Antibody Fv design against a PadR domain

The target is a PadR transcription regulator N-terminal domain-containing protein from a Planctomycetota bacterium, possibly just one domain of that protein. Its site spans helices, strands and connecting loops, with a mix of charged side chains and exposed backbone.

Target sequence: MNLQPLVLALLEGGPLYGYLIAQRARKKAGLKWEEGTLYPLLHKMERGGLVRSEWREAPGERRRKYYALTRSGHAALAGARTDWREQVKAVSRILLGGRHADAR

Starting Fv: VH: EVQLQQFGAELVKPGASVKISCKASGYNITYQTIDWVKQSHGKSLEWIGDIHLYNAITVYNQKFKGKATLTVDKSSSTAYMELRSLTSEDTAIYYCARDGIFGMDHWGQGTSVTVSS VL: DIVMTQSPSSLSVSAGEKVTMSCKSSQSLSDSYGEYDYLAWYQQKPGQPPKLLISGASTRYSGVPDRFTGSGSGTDFTLTISSVQAEDLAVYYCQNNLPSGVTFGAGTKLELK

The predicted pose of the binder on its target:
């Protein structure tokens, strides 16, 4: 399963650190992402130029690595949404095609 | 911390091209994105585009497509911008800036490009 | 593209006075969830590159004095300097930094009497 489009969508709402990304995925869709899955994906996306990251330390708070969409990441999100809509349409034609006749 | 080094001033003739550089250094520079910004005398700032230092993926402001070309030398962490077919309207200071999470948080000192005959 | 309109174009005030300047965008700068605004403020002193002051409409960048406050949301934003100091003489730019494209306002020039 490709989780990259989901991470892109979760970052559309501004910069987040990894724990918050995972928490939003759980809250919005019940998805449970382990650190061993999420952080390697974030690193890959950063290498690919879809997200950027930096360490930020707020007064009195823990130092955290925040992630945000790049402009390329935003474009990729738009493309991913289009692709998903097309896939749902195609799959639905086969999986949910014409209605079956029901016995009474 | 991130530092961006730009050099000097360029005096060029109309119709020529110029290539200016922005050397990035500092902690965690490898996967950073560099913005290019134009500031004409007495005018506001215009975003030209950005480039990723590692994979060279670029995004251009449509206004500057065909005028500006962004490249990078990954081994030296140096971003380049080439401006072609120069006219007097290209006379400006050109900045590079690190495209940080919260904004353009580190800027070069700018390269002054003057186009005159 | 998104037009950023700043007002006034210039201000002349005495040291210690409160200053307020406006930035309006032609479209909302809020994210899909209404939780973040893609609005930044920059200070540019004569002969220097711009410096980031405020991000996300209201968050001060590291090292920016408390006297600088950003506020507003959506299309209407304000930068306030609570007690102007001599070193605050600069042009202040607002910026739409949406991932889809960056635009800057024309600036508000702050001068001391």
């Amino acid at each position: 399963m490709n989780l990259q489009p989901l991470v892109l969508a979760l970052l559309e709402g501004g910069p987040l650190y990894g724990y918050l990304i995972a928490q939003r995925a759980r809250k919005k869709a019940g998805l449970k992402w382990e650190e061993g899955t999420l952080y390697p994906l974030l690193h890959k996306m950063e290498r690919g130029g879809l997200v950027r990251s930096e360490w930020r330390e707020a007064p009195g708070e823990r130092r955290r690595k925040y992630y945000a969409l790049t402009r390329s990441g935003h474009a990729a999100l738009a493309g991913a949404r289009t692709d998903w809509r097309e896939q749902v349409k195609a799959v639905s034609r086969i999986l949910l095609g014409g209605r079956h006749a029901d016995a009474r | 911390e991130v530092q961006l080094q730009q050099f000097g001033a360029e005096l060029v003739k109309p119709g020529a091209s110029v290539k200016i550089s922005c050397k990035a250094s500092g902690y965690n520079i490898t996967y950073q994105t560099i913005d290019w910004v134009k500031q004409s005398h007495g005018k506001s700032l215009e975003w030209i585009g950005d480039i990723h230092l590692y994979n060279a993926i670029t995004v251009y402001n449509q206004k500057f497509k065909g005028k500006a070309t962004l490249t990078v030398d990954k081994s030296s962490s140096t971003a380049y911008m080439e401006l072609r077919s120069l006219t007097s309207e290209d006379t400006a200071i050109y900045y590079c800036a690190r495209d940080g999470i919260f904004g353009m948080d580190h800027w070069g000192q700018g390269t002054s490009v003057t186009v005159s005959s | 593209d998104i037009v950023m309109t700043q007002s006034p174009s210039s201000l002349s005030v005495s040291a210690g006075e409160k200053v307020t300047m406006s930035c309006k965008s032609s479209q909302s700068l809020s994210d899909s969830y209404g939780e973040y605004d893609y609005l930044a403020w920059y200070q540019q002193k004569p002969g220097q590159p711009p410096k980031l002051l405020i991000s996300g409409a209201s968050t001060r960048y590291s090292g920016v004095p408390d006297r600088f406050t950003g506020s507003g949301s959506g299309t209407d934003f304000t930068l306030t300097i609570s007690s102007v100091q001599a070193e605050d003489l600069a042009v202040y730019y607002c910026q739409n930094n949406l991932p889809s494209g960056v635009t800057f306002g024309a600036g508000t020039k702050l001068e001391l009497k």

Structures and binding outcomes here are all computed, and none has been tested by experiment. Numbering is sequential along each chain, rather than following an antibody scheme. Binder residues are marked heavy or light, and unmarked residues belong to the target. Each variant is built on the running best and compared with it.

Variant 1. Heavy H52F replaces a CDR-H2 histidine that hydrogen-bonds to the E46 backbone and rests on G49. Light G34D changes a CDR-L1 glycine with no steady contact. Computed binding goes up, and both substitutions are carried forward. Heavy F52 gives up the hydrogen bond but lies across R47, G48 and G49, while light D34 makes no lasting contact. Glycines leave backbone exposed, which probably suits a flat, nonpolar ring, though the pair's effects cannot be separated.

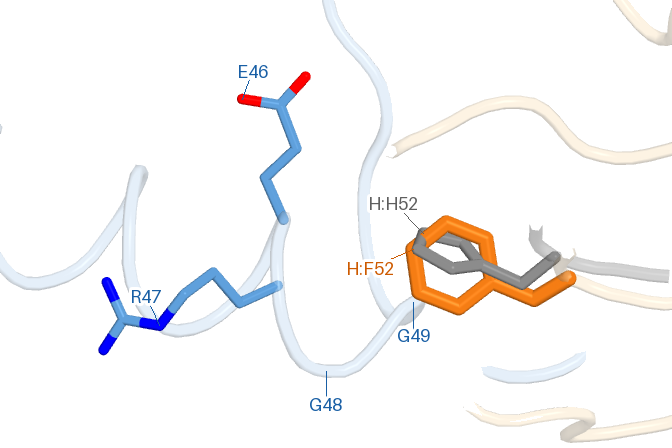
Heavy H52F near target E46, R47, G48 and G49, with the old side chain gray, the new one orange and target residues blue. Dashes in these pictures mark polar contacts in a single prediction; the description keeps to bonds found in a majority of the models.

Variant 2. Heavy F102W enlarges a CDR-H3 ring that sits against P15 and R56. Light S32N alters a CDR-L1 serine with no steady contact in the running best. The pair raises computed binding and joins the running best. Heavy W102 keeps both neighbors and also reaches Y66, while light N32 stays free of the target. The broader indole plausibly covers this patch more fully.

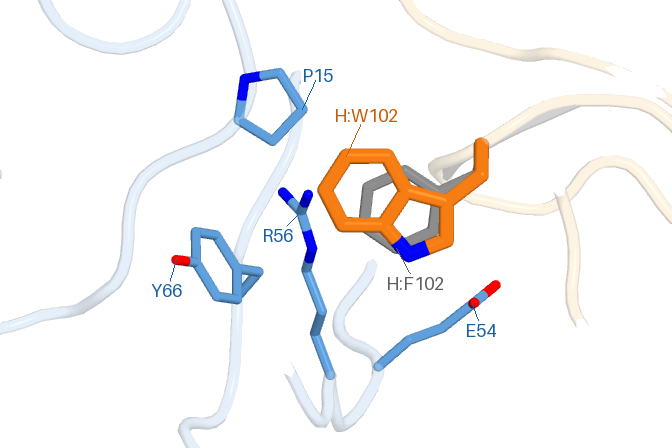
Heavy F102W with target P15, E54, R56 and Y66.

Variant 3. Heavy D50M removes a CDR-H2 carboxylate that forms a salt bridge with R71, and light S100N changes a CDR-L3 serine resting on H74. Computed binding goes down sharply. The model cannot place this variant reliably, so its contacts are unknown. Methionine cannot balance the arginine's charge, a likely cost, although light N100 may contribute.

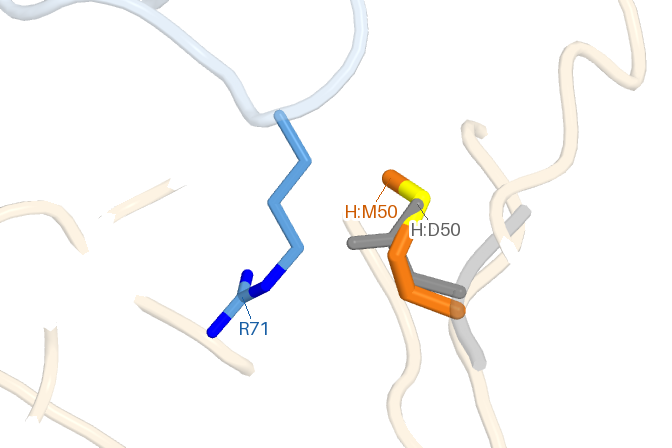
Heavy D50M beside target R71.

Variant 4. Both substitutions are in CDR-H2: heavy Y54L replaces a ring lying against R47, and heavy I57W enlarges a residue that only grazes G48 and S72. The result is a large drop in computed binding, with no dependable pose. Leucine may be a poor substitute for a ring against arginine, or tryptophan may be too bulky here.

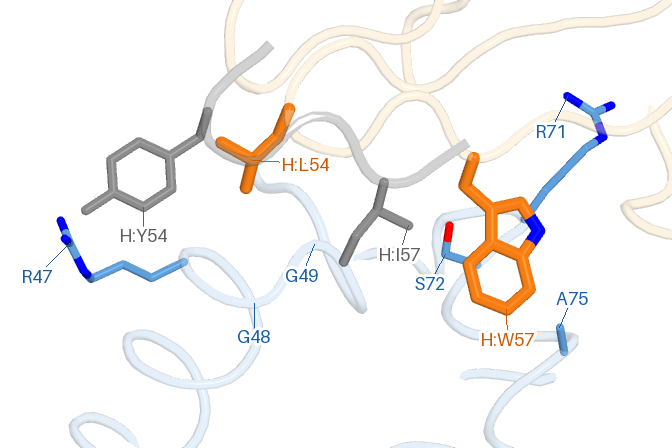
Heavy Y54L and I57W around target R47, G48, G49, R71 and S72.

Variant 5. Heavy F52H restores histidine where phenylalanine covers R47, G48 and G49. Light Y36F removes the hydroxyl from a CDR-L1 tyrosine lying on G14 and P15. Computed binding goes down. Heavy H52 touches only G49, light F36 touches only P15, and light Y38 loses its hydrogen bond to the G14 backbone. Thinner coverage of both glycine-containing patches is a reasonable explanation.

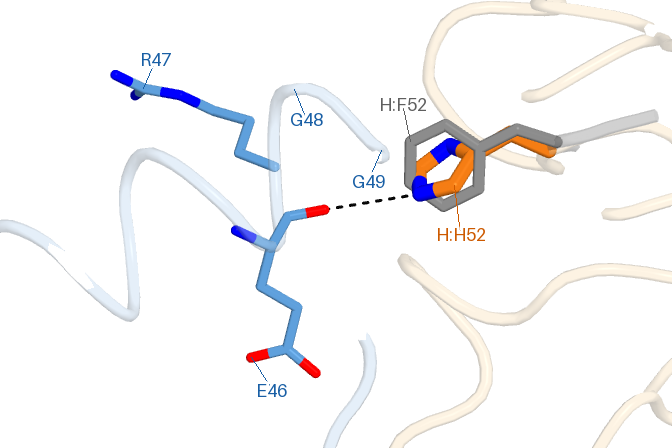
Heavy F52H with target E46, R47, G48 and G49.

Variant 6. Heavy D50E lengthens the acid paired with R71, and heavy G100V adds a side chain to a CDR-H3 glycine that skims R52 and E54. Computed binding falls steeply. Heavy E50 bridges to both R52 and R71, and heavy V100 meets E54. However, the salt bridges from heavy D35 to R71 and heavy R98 to E54 disappear. The added bulk seems to disturb a closely fitted charge network.

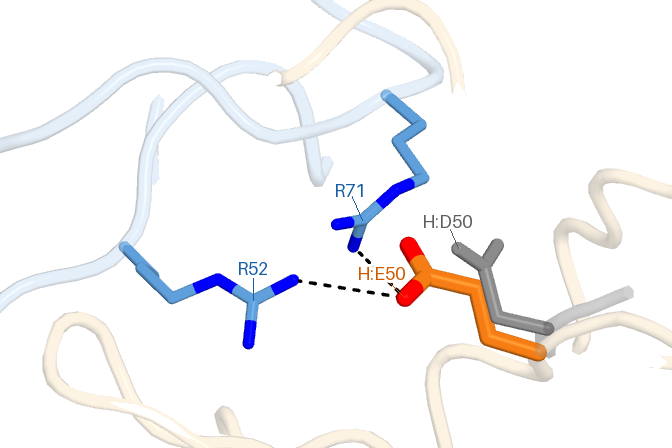
Heavy D50E with target R52 and R71.

Variant 7. Heavy T33F puts a ring in CDR-H1 where threonine brushes R52. Heavy R98E reverses the charge of the CDR-H3 arginine paired with E54. Down goes computed binding, by a wide margin. Heavy F33 settles against R52 and T70, but heavy E98 only grazes R52, and heavy D99 stops packing on that arginine. Trading a salt bridge for a like charge near E54 probably hurts, and the ring may add crowding.

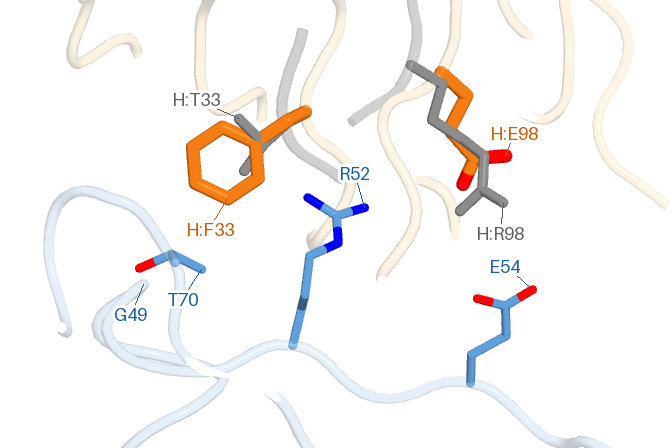
Heavy T33F and R98E with target G49, R52, E54 and T70.

Variant 8. Heavy Y31F removes the hydroxyl from a CDR-H1 tyrosine set against E46 and R47. Light Y36R puts a flexible cation in place of the ring over G14 and P15. Computed binding goes far down, and no trustworthy pose emerges. Arginine may cover the loop poorly, or the heavy-chain hydroxyl may matter beside its charged neighbors.

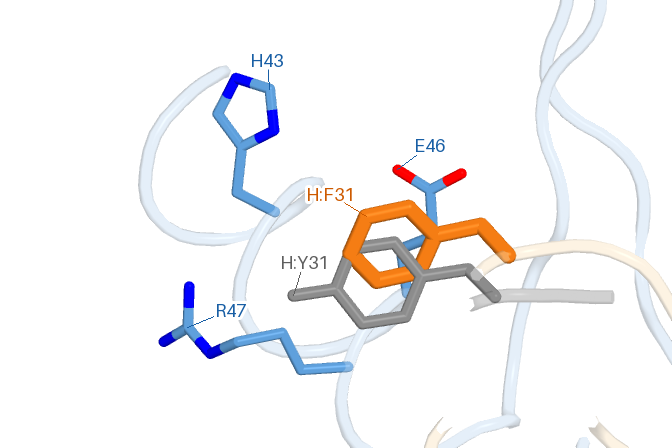
Heavy Y31F with target H43, E46 and R47.

Variant 9. Heavy G100D places an acid at the glycine that skims R52 and E54. Heavy I101L changes the branching of its CDR-H3 neighbor, which nestles among P15, R52, S53, E54, Y66, Y67 and A68. A large loss of computed binding follows, and the placement is uncertain. Aspartate could repel E54 or constrain the loop, while leucine could fit badly in a niche that suits isoleucine.

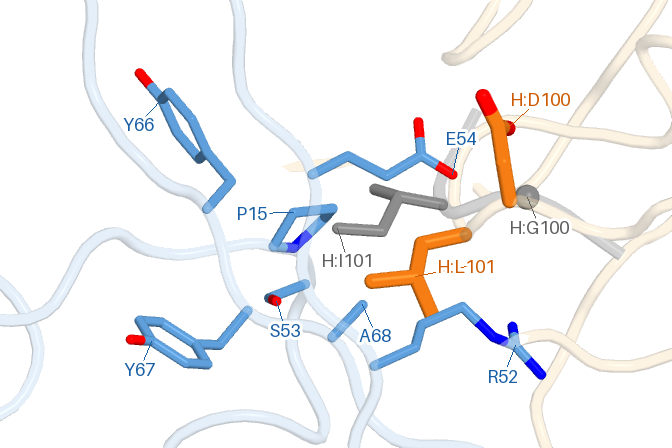
Heavy G100D and I101L, laid onto the earlier design's pose, with target P15, R52, S53, E54, Y66, Y67 and A68.

Variant 10. Light D31P replaces a CDR-L1 aspartate with no steady contact, and light N97H changes a CDR-L3 asparagine at the fringe of R71. Computed binding goes up sharply, and both substitutions enter the running best. Light P31 rests on G13, as light N32 and light Y38 now do, while light H97 still only brushes R71. Proline may hold CDR-L1 in a shape that fits the target loop, and it also removes a negative charge near E12. The histidine's share is unknown.

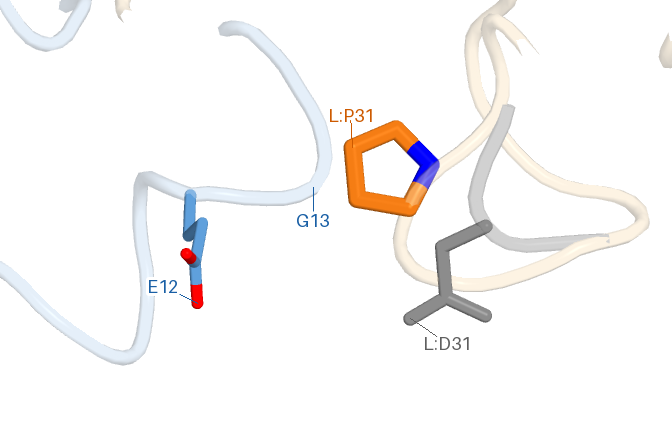
Light D31P beside target E12 and G13.

Variant 11. Heavy F52L swaps the ring over R47, G48 and G49 for a branched chain, and light P31A replaces the proline on G13. Computed binding drops a long way. Heavy L52 retains only G49, light A31 touches E12 instead of G13, and heavy V59 leaves S72. Being nonpolar is apparently not enough, as the ring's breadth, the proline's rigidity or both seem to matter.

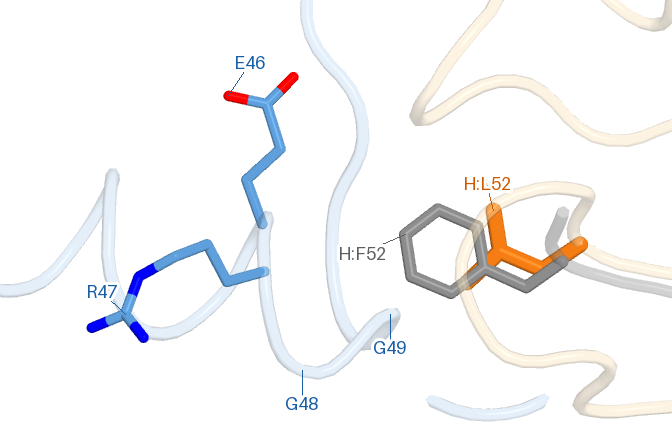
Heavy F52L with target E46, R47, G48 and G49.

Variant 12. Heavy D50Q neutralizes the partner of R71, and heavy G100H adds a ring at the glycine beside R52 and E54. This pair lowers computed binding greatly. Heavy Q50 touches R71 without a salt bridge. Heavy H100 hydrogen-bonds to E54, but that target residue loses its salt bridge with heavy R98 and its hydrogen bond with the heavy I101 backbone. As in variant 6, a side chain at heavy 100 appears to displace existing interactions.

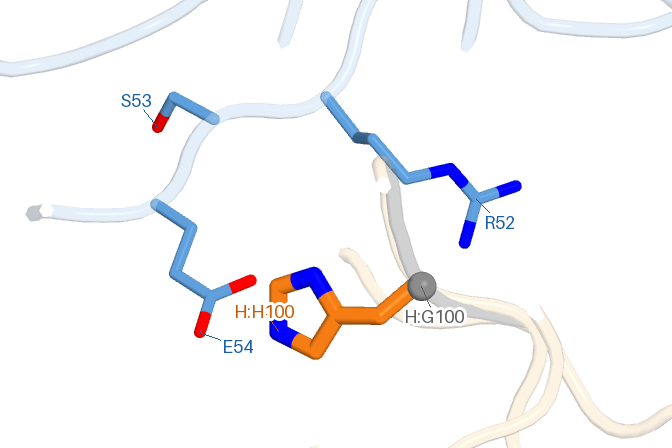
Heavy G100H with target R52, S53 and E54.

Variant 13. Light P31D returns aspartate to the position on G13, and light Y36F trims the tyrosine over G14 and P15. Computed binding is much lower. Light D31 still touches G13, but light N32 and light Y38 no longer do, and light Y38 loses its hydrogen bond to the E12 backbone. Light F36 keeps only P15. Light Y33 picks up R24 and K28, suggesting that CDR-L1 shifts into a less favorable position.

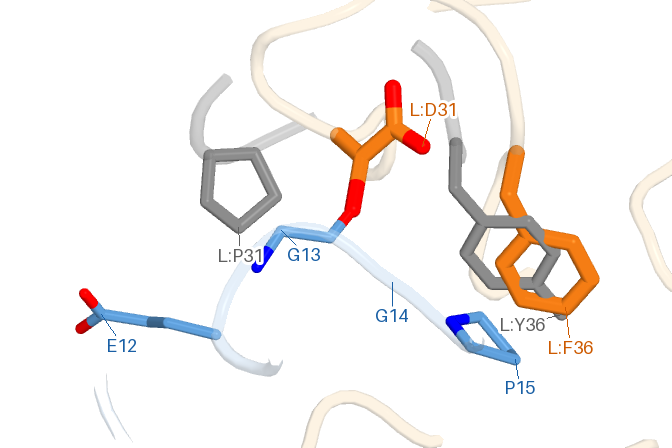
Light P31D and Y36F with target E12, G13, G14 and P15.

Variant 14. Light Y38K replaces a CDR-L1 tyrosine that covers G13 and G14 and hydrogen-bonds to the E12 and G14 backbone. Light L98F enlarges a CDR-L3 residue that grazes R71. Computed binding goes down heavily. Light K38 keeps just the E12 bond, and light F98 finds no steady partner. Light P31 and light N32 leave G13, and light E35 loses its salt bridge with R24. The tyrosine probably helps seat the whole loop.

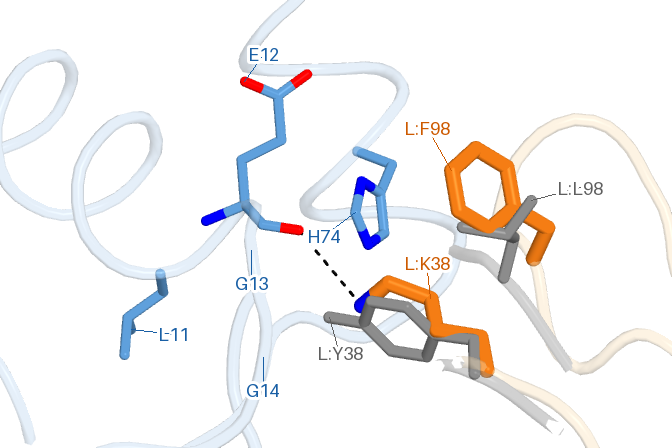
Light Y38K and L98F with target L11, E12, G13, G14 and H74.

Variant 15. Heavy F52H and light P31D restore the starting residues at the ring over R47, G48 and G49 and the proline on G13. Computed binding takes a steep fall. Heavy H52 reaches only G49, and heavy I101 loses P15 and Y67. Light D31 still meets G13, so that contact alone does not explain the proline's apparent value. Variants 11, 13 and 15 all keep light H97 and give up the proline, which points to loop shape, though each carries a second substitution.

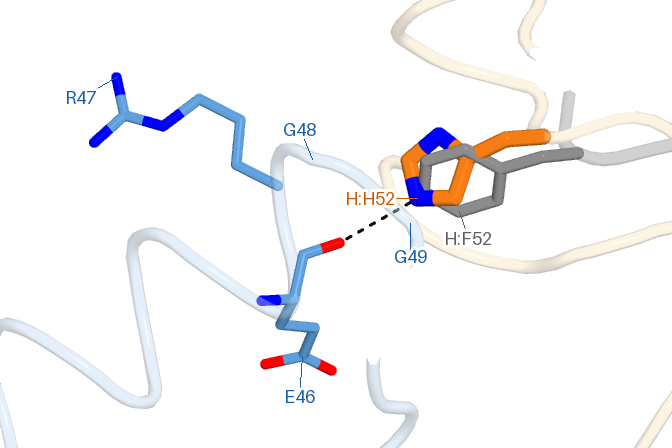
Heavy F52H beside target E46, R47, G48 and G49.

Variant 16. Heavy D35V removes a CDR-H1 acid paired with R71, and light N32K lengthens a residue resting on G13. Computed binding stays about level, and the running best is unchanged. Heavy V35 has no steady contact, while light K32 keeps G13 and adds a hydrogen bond to the A9 backbone. Either that gain offsets the loss, or this salt bridge is dispensable while heavy D50 and heavy D99 still serve R71.

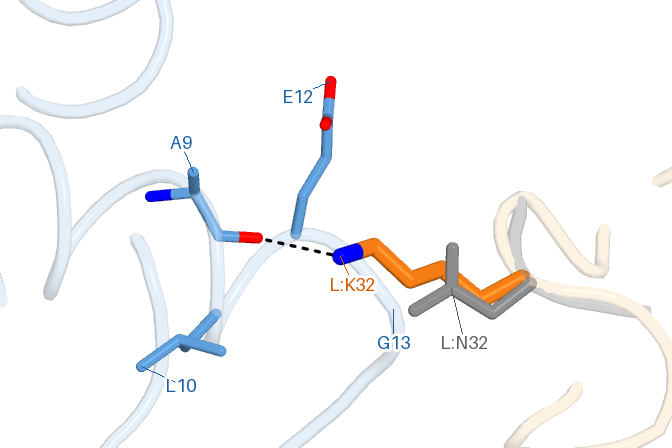
Light N32K with target A9, L10, E12 and G13.

Variant 17. Heavy W102Y shrinks the ring against P15, R56 and Y66. Light Y38E puts an acid in place of the tyrosine that covers G13 and G14 and bonds to the E12 and G14 backbone. Computed binding goes down markedly, leaving no reliable pose. Glutamate cannot donate those hydrogen bonds and may repel E12, and the smaller heavy-chain ring may cover less of its patch.

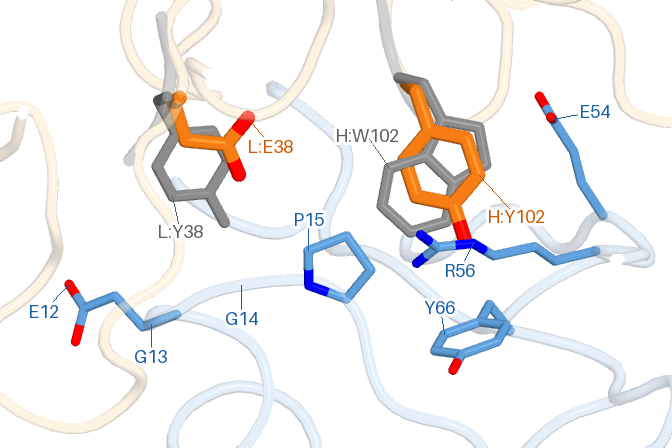
Heavy W102Y and light Y38E, laid onto the earlier design's pose, with target E12, G13, G14, P15, R56 and Y66.

Variant 18. Heavy F52S removes the ring over R47, G48 and G49, and light Y36H puts a smaller ring on G14 and P15. Computed binding goes down. Heavy S52 makes no steady contact and heavy D99 stops packing on R52, while light H36 keeps both neighbors. The uncovered patch around G48 is the likelier cause, though the two substitutions are not separated.

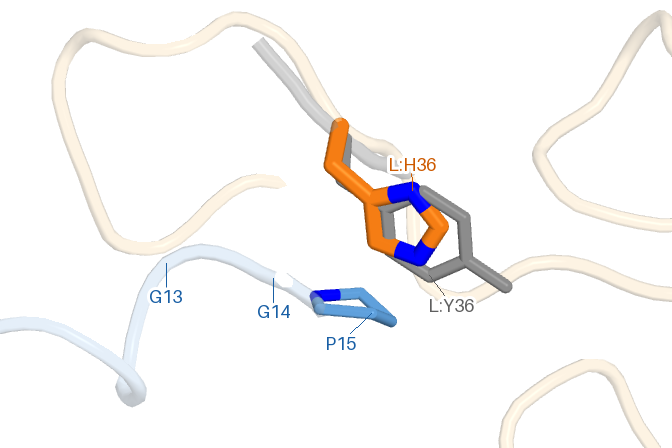
Light Y36H with target G13, G14 and P15.

The best design overall is variant 10, whose computed binding is far above the start and whose interface is predicted with confidence. It carries heavy H52F and F102W, and light D31P, S32N, G34D and N97H.

Final Fv: VH: EVQLQQFGAELVKPGASVKISCKASGYNITYQTIDWVKQSHGKSLEWIGDIFLYNAITVYNQKFKGKATLTVDKSSSTAYMELRSLTSEDTAIYYCARDGIWGMDHWGQGTSVTVSS VL: DIVMTQSPSSLSVSAGEKVTMSCKSSQSLSPNYDEYDYLAWYQQKPGQPPKLLISGASTRYSGVPDRFTGSGSGTDFTLTISSVQAEDLAVYYCQNHLPSGVTFGAGTKLELK

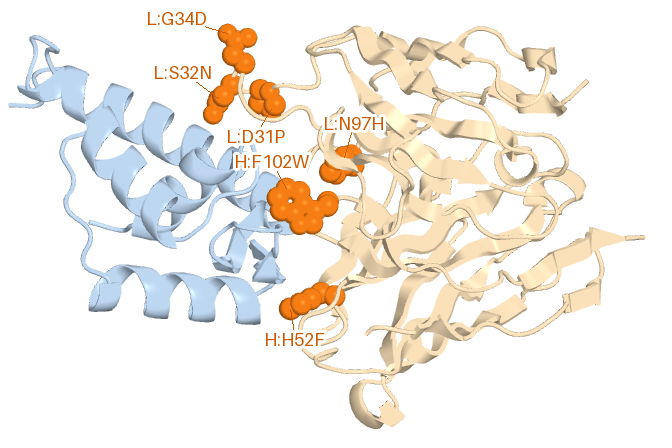
The final complex, with the target pale blue, the binder pale orange and side chains that differ from the start as orange spheres.

Since substitutions come in pairs, preferences at single positions remain inferences. At the charged center of the site, the predictions favor short acids at heavy 50 and heavy 99 for R71, with the latter also serving R52, and arginine at heavy 98 for E54. The acid at heavy 35 appears more negotiable. In CDR-H3 they favor glycine at heavy 100, isoleucine at heavy 101 against the strands, and tryptophan at heavy 102 against P15, R56 and Y66.

The glycine-containing patches are predicted to prefer rings. Phenylalanine at heavy 52 covers R47 to G49, with tyrosines at heavy 31 and heavy 54 alongside R47. Across E12 to P15, the predictions favor proline at light 31, a ring at light 36, best represented by tyrosine, and tyrosine at light 38 to both pack and donate hydrogen bonds to the backbone.

The predictions argue against neutralizing or lengthening heavy D50, reversing the charge of heavy R98, adding a side chain at heavy 100, giving up heavy F52 or light P31, and putting charged residues at light 36 or light 38. New contacts tend not to improve computed binding when they come at the expense of established ones.